# Side-chain swaps in a nanobody against a restriction endonuclease

The starting design is a 118-residue nanobody, modelled against a restriction endonuclease from Oxalobacteraceae, or possibly one domain of it. Every structure and outcome here is computed, and none has been measured.

Target sequence: MSLKKLRQLRRQAFEKQNHLCYYCKLPMWEQDQQQFARGQGVPARLVKYGRCTAEHLVARKDGGRDLPENIVAACLWCNASRHRGRQHCAPDPTAYKTRVSQLVGQGIWHPVIASKLARALT

Starting nanobody: QVQLVESGGGLVQPGGSLRLSCVASGFTSSLYVDNWFRQAPGKEREFVAGVHSWNNYTYYADSVKGRFTVSRDDAKNTVYLQMNSLKPEDTGVYYCKRFDIRADEDLWGQGTQVTVSS

The predicted pose of the binder on its target:
Amino acid sequence: MSLKKLRQLRRQAFEKQNHLCYYCKLPMWEQDQQQFARGQGVPARLVKYGRCTAEHLVARKDGGRDLPENIVAACLWCNASRHRGRQHCAPDPTAYKTRVSQLVGQGIWHPVIASKLARALT
Amino acid sequence: QVQLVESGGGLVQPGGSLRLSCVASGFTSSLYVDNWFRQAPGKEREFVAGVHSWNNYTYYADSVKGRFTVSRDDAKNTVYLQMNSLKPEDTGVYYCKRFDIRADEDLWGQGTQVTVSS
């Protein structure tokens, strides 16, 4: 596995996804977090959760590979939340996407990224 | 019927400027992302710039930062790309793409040619 290849796959997914998170559809940033915080109206202490990360739909330990069909761009909040806990496996990515979409629609999922966009989506 | 139509391309000398327009017709959603892409002959299409419909947040590829500006005019349902300090490597067909967030749907324009050459 190459970190350079993984970053390239993440970048390709990011562009394909219109710079929006695969799960929550909220905006993400790659490098300039201060510009993002100002432009999206996100407090500086919380802007890290909008960072674009490489997300394996099938985890490597479960046989997932660094392939375009298995790598999506997900914000740090959604990525971390999917893998948080004591359980041995993350939720199924399709079920997780559906659940996240429902919570975003209720205005209660992402504490960080611009309440303006979350409100517009509801 | 939703359509995106680009215009404003042309031939320009290095260091020159062009302003591209992308007019959206038949589009009724207020929640969308507009992106500009470009494709040079023999190369893959690459991202150039984008803007959000709800707060006018803009973002750029590193290769165009400081030279290109994306903007919107809601009254004309138009997105612009102001291209300054043009270089030969900016040559290509420029496409606008609109992503309708609620419909989860990308819509592409047909493209406009930009050529930067002496």
């Amino acid at each position: 596995m190459s970190l350079k290849k993984l970053r390239q796959l993440r970048r390709q997914a990011f562009e394909k996804q219109n710079h929006l998170c695969y799960y929550c559809k909220l905006p993400m940033w790659e490098q300039d977090q201060q510009q993002f915080a100002r432009g999206q109206g996100v407090p500086a202490r919380l802007v890290k959760y909008g960072r674009c990360t490489a997300e394996h739909l099938v985890a490597r330990k479960d046989g997932g590979r660094d392939l375009p069909e298995n790598i999506v761009a997900a914000c740090l909040w959604c990525n971390a939340s999917r893998h948080r806990g004591r359980q041995h496996c993350a939720p199924d990515p399709t079920a997780y996407k559906t659940r996240v979409s429902q919570l975003v629609g209720q205005g209660i999922w992402h504490p960080v990224i611009a309440s303006k966009l979350a409100r517009a989506l509801t | 019927q939703v359509q995106l139509v680009e215009s404003g391309g042309g031939l320009v000398q290095p260091g020159g400027s062009l302003r591209l327009s992308c007019v959206a017709s038949g589009f009724t959603s207020s929640l969308y992302v507009d992106n500009w892409f470009r494709q040079a002959p023999g190369k893959e299409r690459e991202f150039v710039a984008g803007v959000h419909s709800w707060n006018n947040y803009t973002y750029y590829a590193d290769s165009v930062k400081g030279r290109f500006t994306v903007s919107r005019d809601d009254a004309k349902n138009t997105v612009y790309l102001q291209m300054n300090s043009l270089k030969p490597e900016d040559t290509g067909v420029y496409y606008c793409k609109r992503f309708d967030i609620r419909a989860d749907e990308d819509l592409w324009g047909q493209g406009t040619q930009v050529t930067v050459s002496s």

Residues are numbered sequentially along each chain, without an antibody numbering scheme. The nanobody meets a target loop carrying N18, H19, L20, K25 and P27. Its N35, K97 and D106 hydrogen-bond to N18, while V33, F99, I101 and Y59 rest against the N18–L20 stretch and D104 forms a salt bridge with K25. Framework residue F47 touches target E15 and H19.

To one side, the nanobody's H52, N55 and Y57 face the target helix bearing F36, G39 and Q40. Its L31, W54 and R102 reach the C-terminal helix at L117, A120 and L121.

Each mutant carries one swap in the nanobody and is compared with the parent, the best design up to that point.

## W54F

W54F is predicted to destabilize the complex. In the parent, this CDR2 tryptophan lies against target L117. Phenylalanine keeps an aromatic face but is smaller, and the mutant has no reliable placement on the target, so the contacts cannot show what goes amiss.

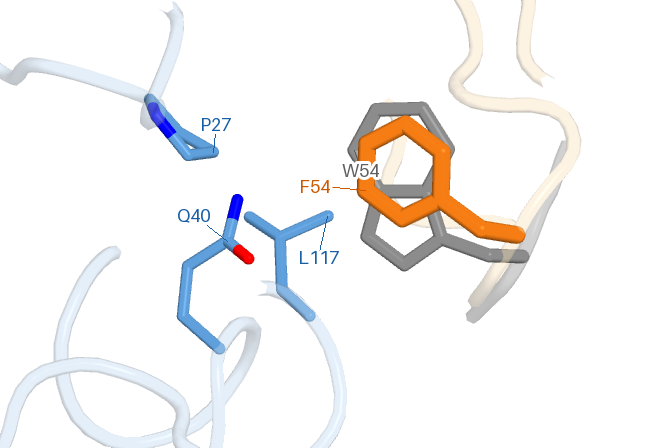
W54F near target P27, Q40 and L117, with the old side chain in gray, the new one in orange and target residues in blue. These views use one predicted model apiece and draw its polar contacts as dashes; the text counts only contacts that most of the models share.

## Y59H

Histidine in place of Y59 is also predicted to destabilize the complex. The CDR2 tyrosine leans on target H19, whereas the mutant's binding mode is uncertain. A smaller, more polar ring may cover H19 less well.

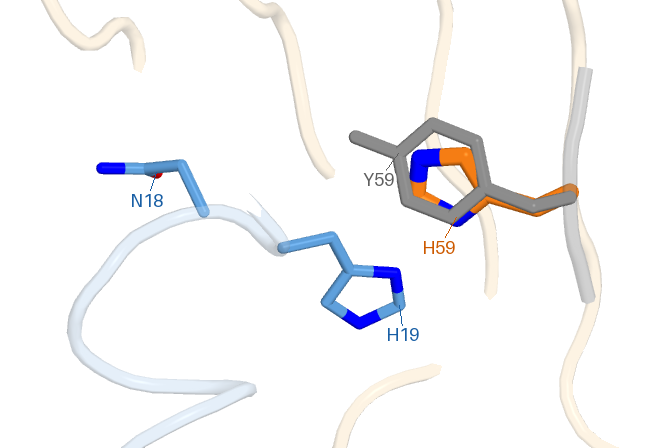
Y59H beside target N18 and H19.

## W54V

With W54V, predicted stability is essentially unchanged. Valine keeps the contact with target L117 and adds K116 and A120. Elsewhere, nanobody N55 reaches K116, I101 reaches L117, and Y59 hydrogen-bonds to the backbone of N18. These additions bring no net gain, so W54 stays. Since valine is tolerated, lost bulk alone cannot explain the phenylalanine result.

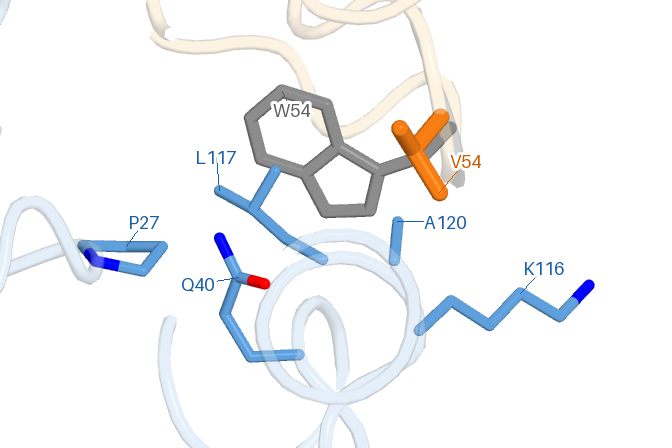
W54V with target P27, Q40, K116, L117 and A120.

## K97V

K97V is predicted to destabilize the complex severely. The lysine, at the base of CDR3, donates a hydrogen bond to target N18. Valine is short and has no side-chain donor, which plausibly explains why the mutant finds no convincing fit.

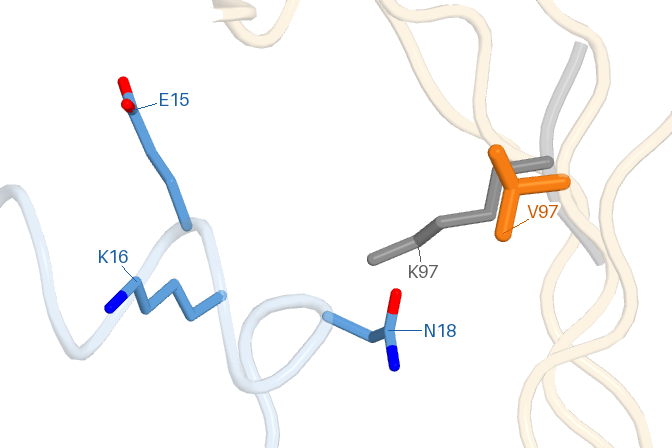
K97V near target E15, K16 and N18.

## Y57D

A large destabilization is predicted for Y57D. The CDR2 tyrosine lies across target F36, G39 and Q40, where glycine's lack of a side chain lets a flat ring approach the helix closely. Aspartate probably covers too little of this patch and brings a charge that is costly to bury. Its mutant cannot be placed with confidence.

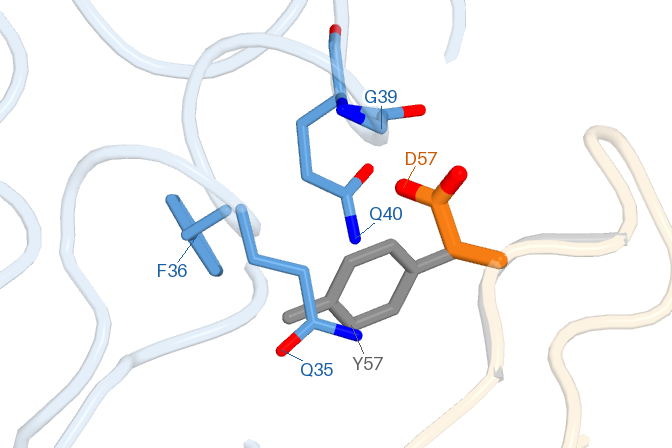
Y57D laid onto the parent's pose, with target Q35, F36, G39 and Q40.

## Y57R

Arginine at the same position is likewise predicted to destabilize the complex greatly. No dependable arrangement replaces the tyrosine's contacts with target F36, G39 and Q40. Arginine has length and a flat tip, but that tip is charged and seems a poor substitute for an aromatic ring.

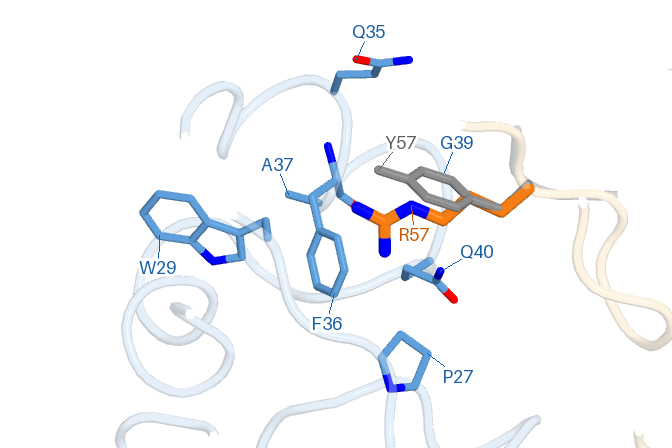
Y57R laid onto the parent's pose, with target residues including P27, F36, G39 and Q40.

## N35M

N35M is predicted to destabilize the complex. This CDR1 asparagine hydrogen-bonds to target N18, and amides suit each other because both can donate and accept. Methionine is longer and largely nonpolar, so it probably cannot fill that role, and the mutant's position is unresolved.

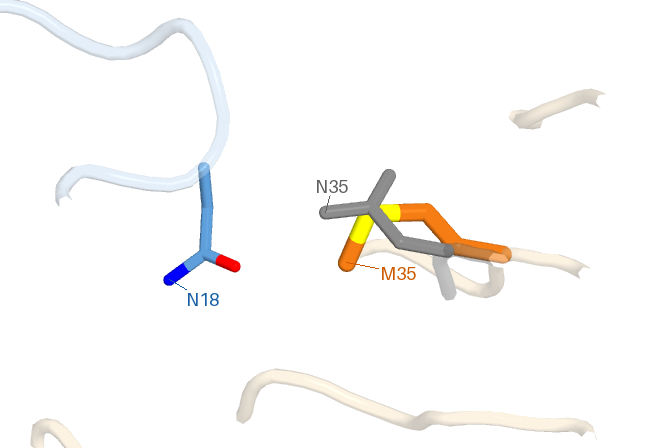
N35M next to target N18.

## Y57K

The prediction for Y57K is destabilization, though less than with aspartate or arginine. Again the ring over target F36, G39 and Q40 is gone, and no trustworthy pose emerges. Lysine's slender hydrocarbon stem might make up for a little of the lost surface.

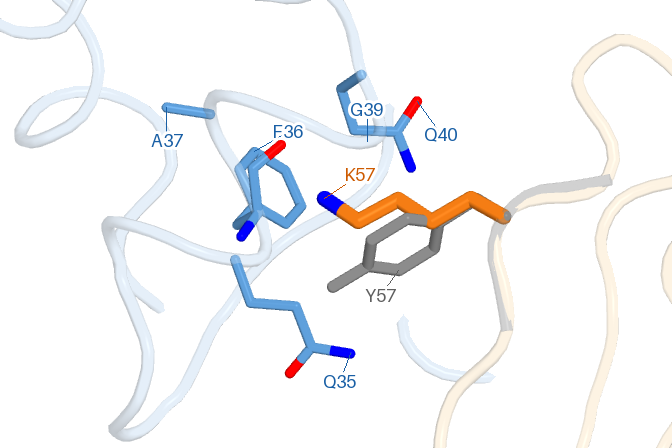
Y57K laid onto the parent's pose, with target Q35, F36, A37, G39 and Q40.

## R102W

R102W is predicted to destabilize the complex sharply. The CDR3 arginine hydrogen-bonds to the backbone of target A120 and L121. Carbonyls at the end of a helix often lack partners, and a flexible, positive donor serves them well. The rigid tryptophan likely cannot do the same, and the mutant has no well-defined binding mode.

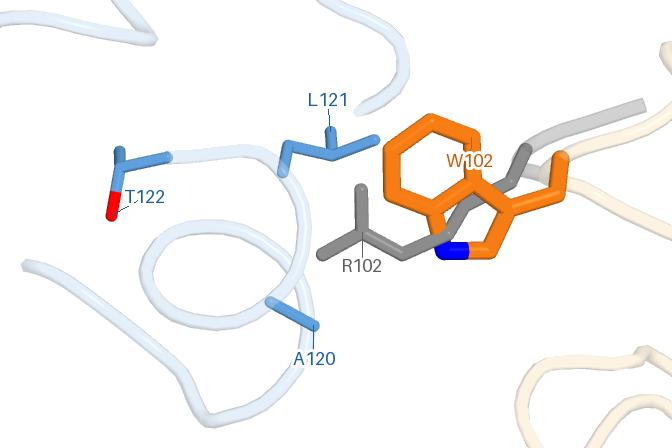
R102W near target A120, L121 and T122.

## Y59F

Y59F is predicted to stabilize the complex, and this mutant becomes the parent. Phenylalanine rests on target H19 just as tyrosine does, so the contacts do not explain the gain. Taken with Y59H, the result suggests that the site prefers a nonpolar six-membered ring and has no need of the hydroxyl.

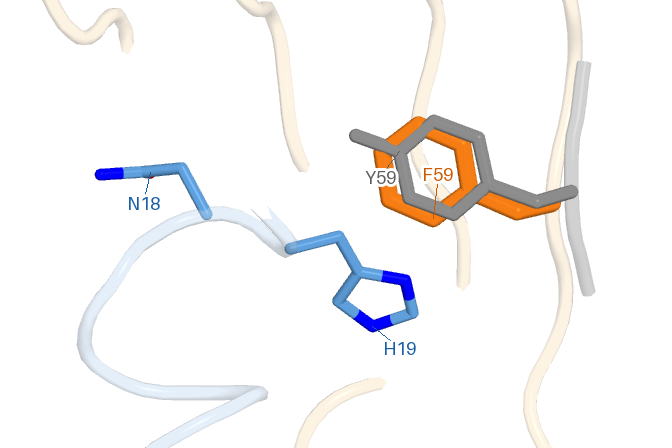
Y59F beside target N18 and H19.

## Y57L

In the new parent, Y57L is predicted to destabilize the complex heavily. The tyrosine's contacts with target F36, G39 and Q40 give way to an uncertain placement. Being hydrophobic is apparently not enough, perhaps because a short, branched side chain cannot lie along the helix as a ring does.

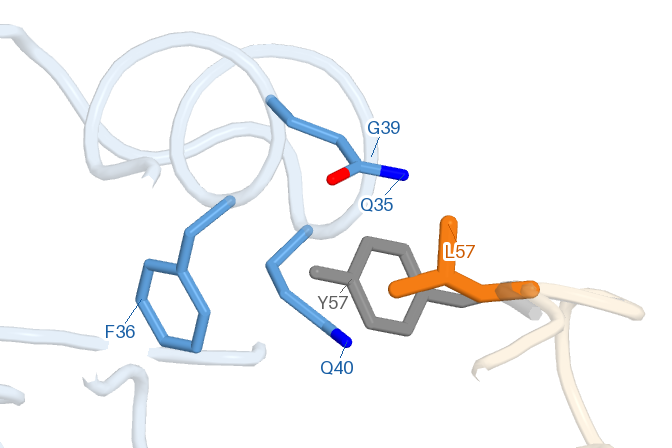
Y57L against target Q35, F36, G39 and Q40.

## Y57M

Y57M is predicted to destabilize the complex too, but more moderately than leucine. Methionine keeps the contacts with target F36, G39 and Q40 and also touches Q35. A flexible chain can evidently trace this surface, yet it probably matches it less well than a broad, rigid ring. Y57 stays.

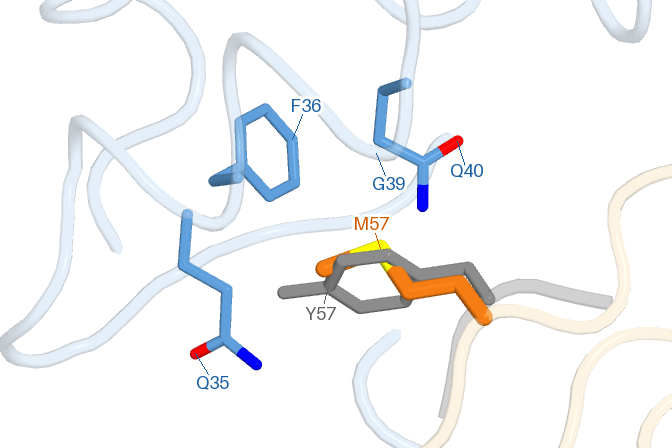
Y57M against target Q35, F36, G39 and Q40.

## F99H

Swapping F99 for histidine is predicted to stabilize the complex, and F99H joins Y59F in the parent. The CDR3 phenylalanine touches target N18 and L20. Histidine gives up L20 but stays against N18 and now hydrogen-bonds to it. A ring with polar nitrogens seems the better neighbor for that amide. The same residue type is unfavorable at 59, which shows how much the local partner matters.

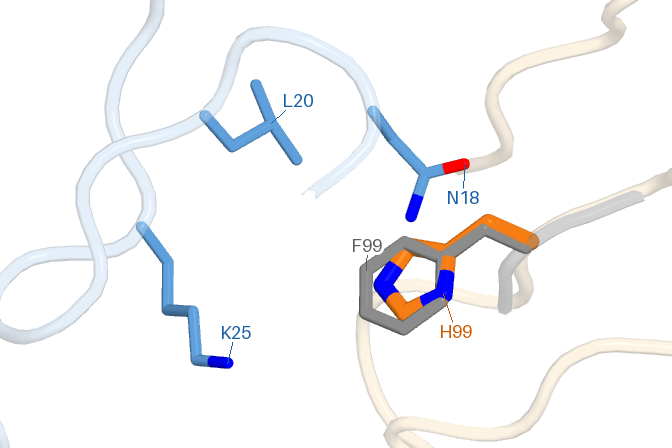
F99H with target N18, L20 and K25.

## H52M

H52M brings a further predicted stabilization and is carried forward. The CDR2 histidine touches target P27 and hydrogen-bonds to Q40, whereas methionine keeps only the P27 contact. Elsewhere, nanobody K97 gains a hydrogen bond to the backbone of target K16, and F47 loses touch with H19. The benefit may come from a better nonpolar fit against proline, from this small resettling, or from both.

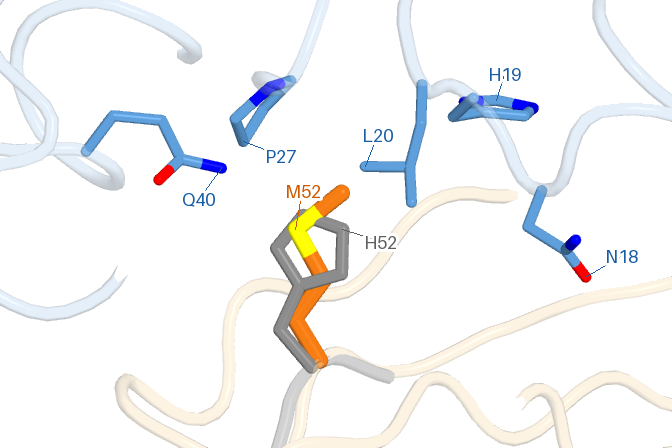
H52M with target N18, H19, L20, P27 and Q40.

## N55L

N55L is predicted to destabilize the complex by a wide margin. In the current parent, this CDR2 asparagine hydrogen-bonds to target Q40 and the backbone of G39. Leucine is similar in size but can make neither bond, and the mutant does not settle reliably on the target. The amide's polarity is probably what counts.

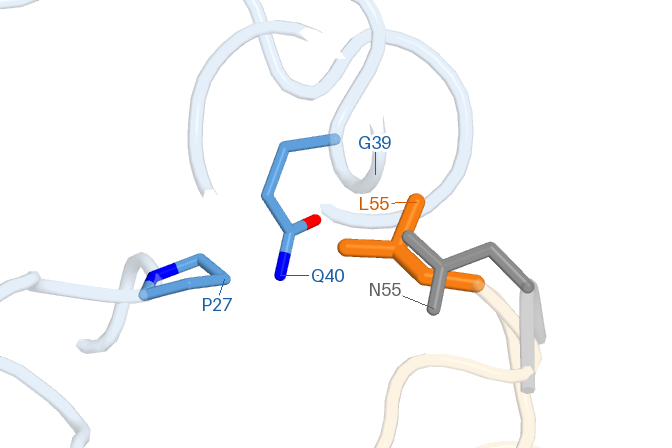
N55L laid onto the parent's pose, with target P27, G39 and Q40.

## N35G

Glycine at 35 is predicted to be strongly destabilizing to the complex. It removes the side chain that hydrogen-bonds to target N18, leaving the binding mode in doubt, and may also loosen the nanobody's own backbone. Both a larger and a smaller replacement fare poorly here, which points to a need for the amide itself.

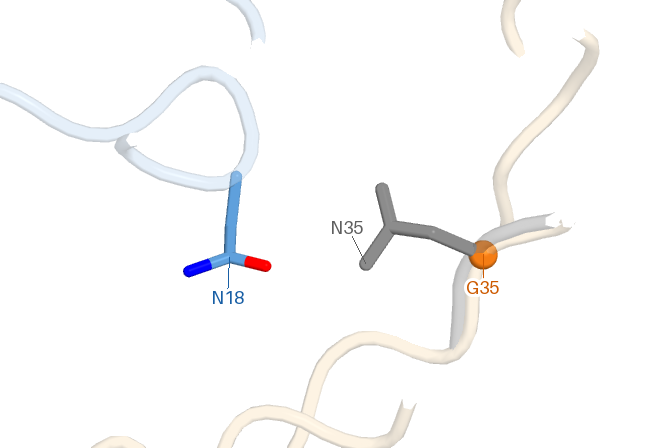
N35G laid onto the parent's pose, next to target N18.

## V33H

For V33H, the prediction is a major destabilization. The compact CDR1 valine nestles against target N18 and L20 in the parent. Histidine is bulkier and more polar and may crowd the groups around N18, although the mutant's placement is too uncertain to confirm this.

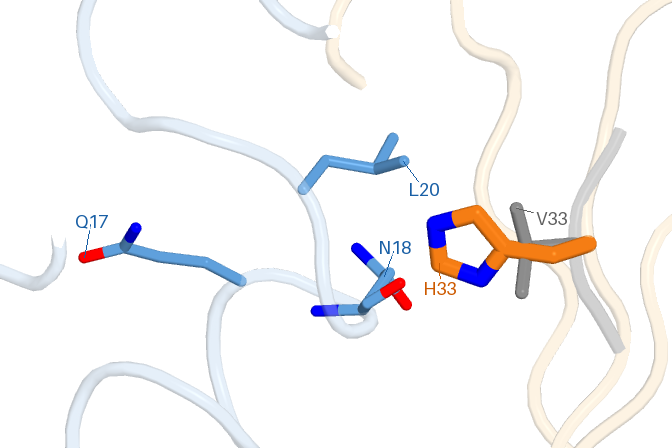
V33H laid onto the parent's pose, with target Q17, N18 and L20.

## M52S

M52S is predicted to destabilize the complex drastically, and no credible pose results. Serine is probably too short to reach target P27 as methionine does. Histidine and methionine both make that contact, so reaching the proline appears to matter more than offering a polar group.

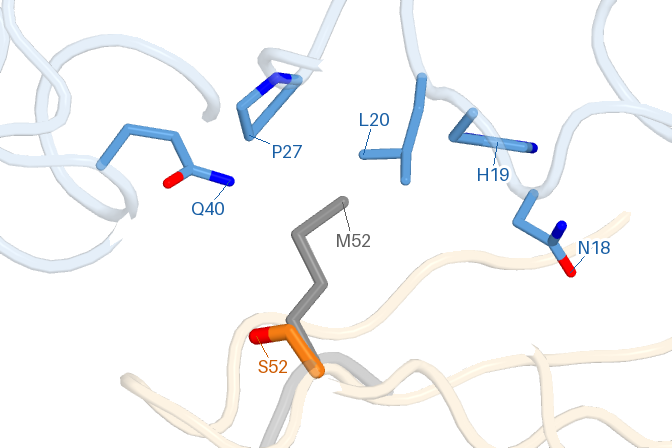
M52S laid onto the parent's pose, with target N18, H19, L20, P27 and Q40.

## K97R

Although it keeps the positive charge, K97R is predicted to destabilize the complex profoundly. The parent's lysine hydrogen-bonds to target N18 and the backbone of K16, while the arginine mutant has no secure placement. Together with K97V, this suggests that the site needs both lysine's reach and its compact donor tip.

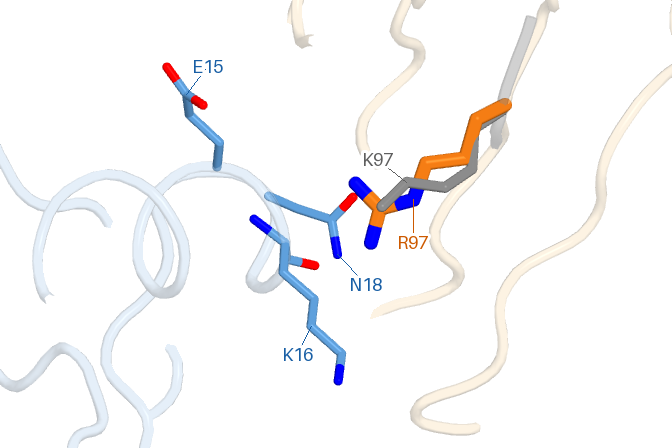
K97R laid onto the parent's pose, with target E15, K16 and N18.

## The resulting design

The best design combines Y59F, F99H and H52M. Its modelled interface is confident, and its complex is predicted to be far more stable than the starting one.

Final nanobody: QVQLVESGGGLVQPGGSLRLSCVASGFTSSLYVDNWFRQAPGKEREFVAGVMSWNNYTFYADSVKGRFTVSRDDAKNTVYLQMNSLKPEDTGVYYCKRHDIRADEDLWGQGTQVTVSS

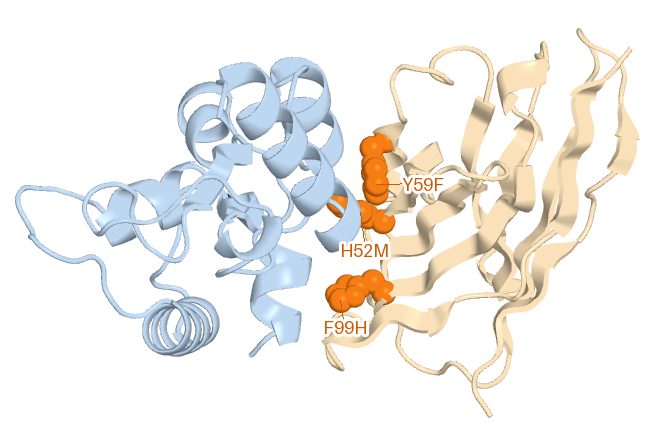
The whole final complex, with the target in pale blue, the nanobody in pale orange and the side chains that differ from the start as orange spheres.

## What this target wants from a binder

The predictions favor a close polar surround for target N18, supplied by the nanobody's N35, K97, H99 and D106, with a compact valine at 33 beside it. Lysine at 97 also reaches the backbone of K16. Nearby, they favor nonpolar side chains with enough reach: phenylalanine at 59 against H19 and methionine at 52 against P27. On the helix carrying F36, G39 and Q40, they favor tyrosine at 57 to cover the surface and asparagine at 55 to hydrogen-bond to it.

The C-terminal helix gives a less clear picture. Position 54 accepts tryptophan or valine against L117, but not phenylalanine. Arginine at 102 is preferred to tryptophan in the starting design, though its backbone bonds are absent from the final model. The nanobody's D104 salt bridge to K25 and I101 contacts with L20 and L117 appear in that model, but these positions, like D106, remain untested.

The predictions argue against removing the hydrogen-bonding groups at 35, 55 or 97, putting a bulky polar ring at 33, shortening 52, or replacing the ring at 57 with a charged or aliphatic chain. Even similar-looking residues need care, since arginine is not predicted to stand in for lysine at 97, nor histidine for the ring at 59.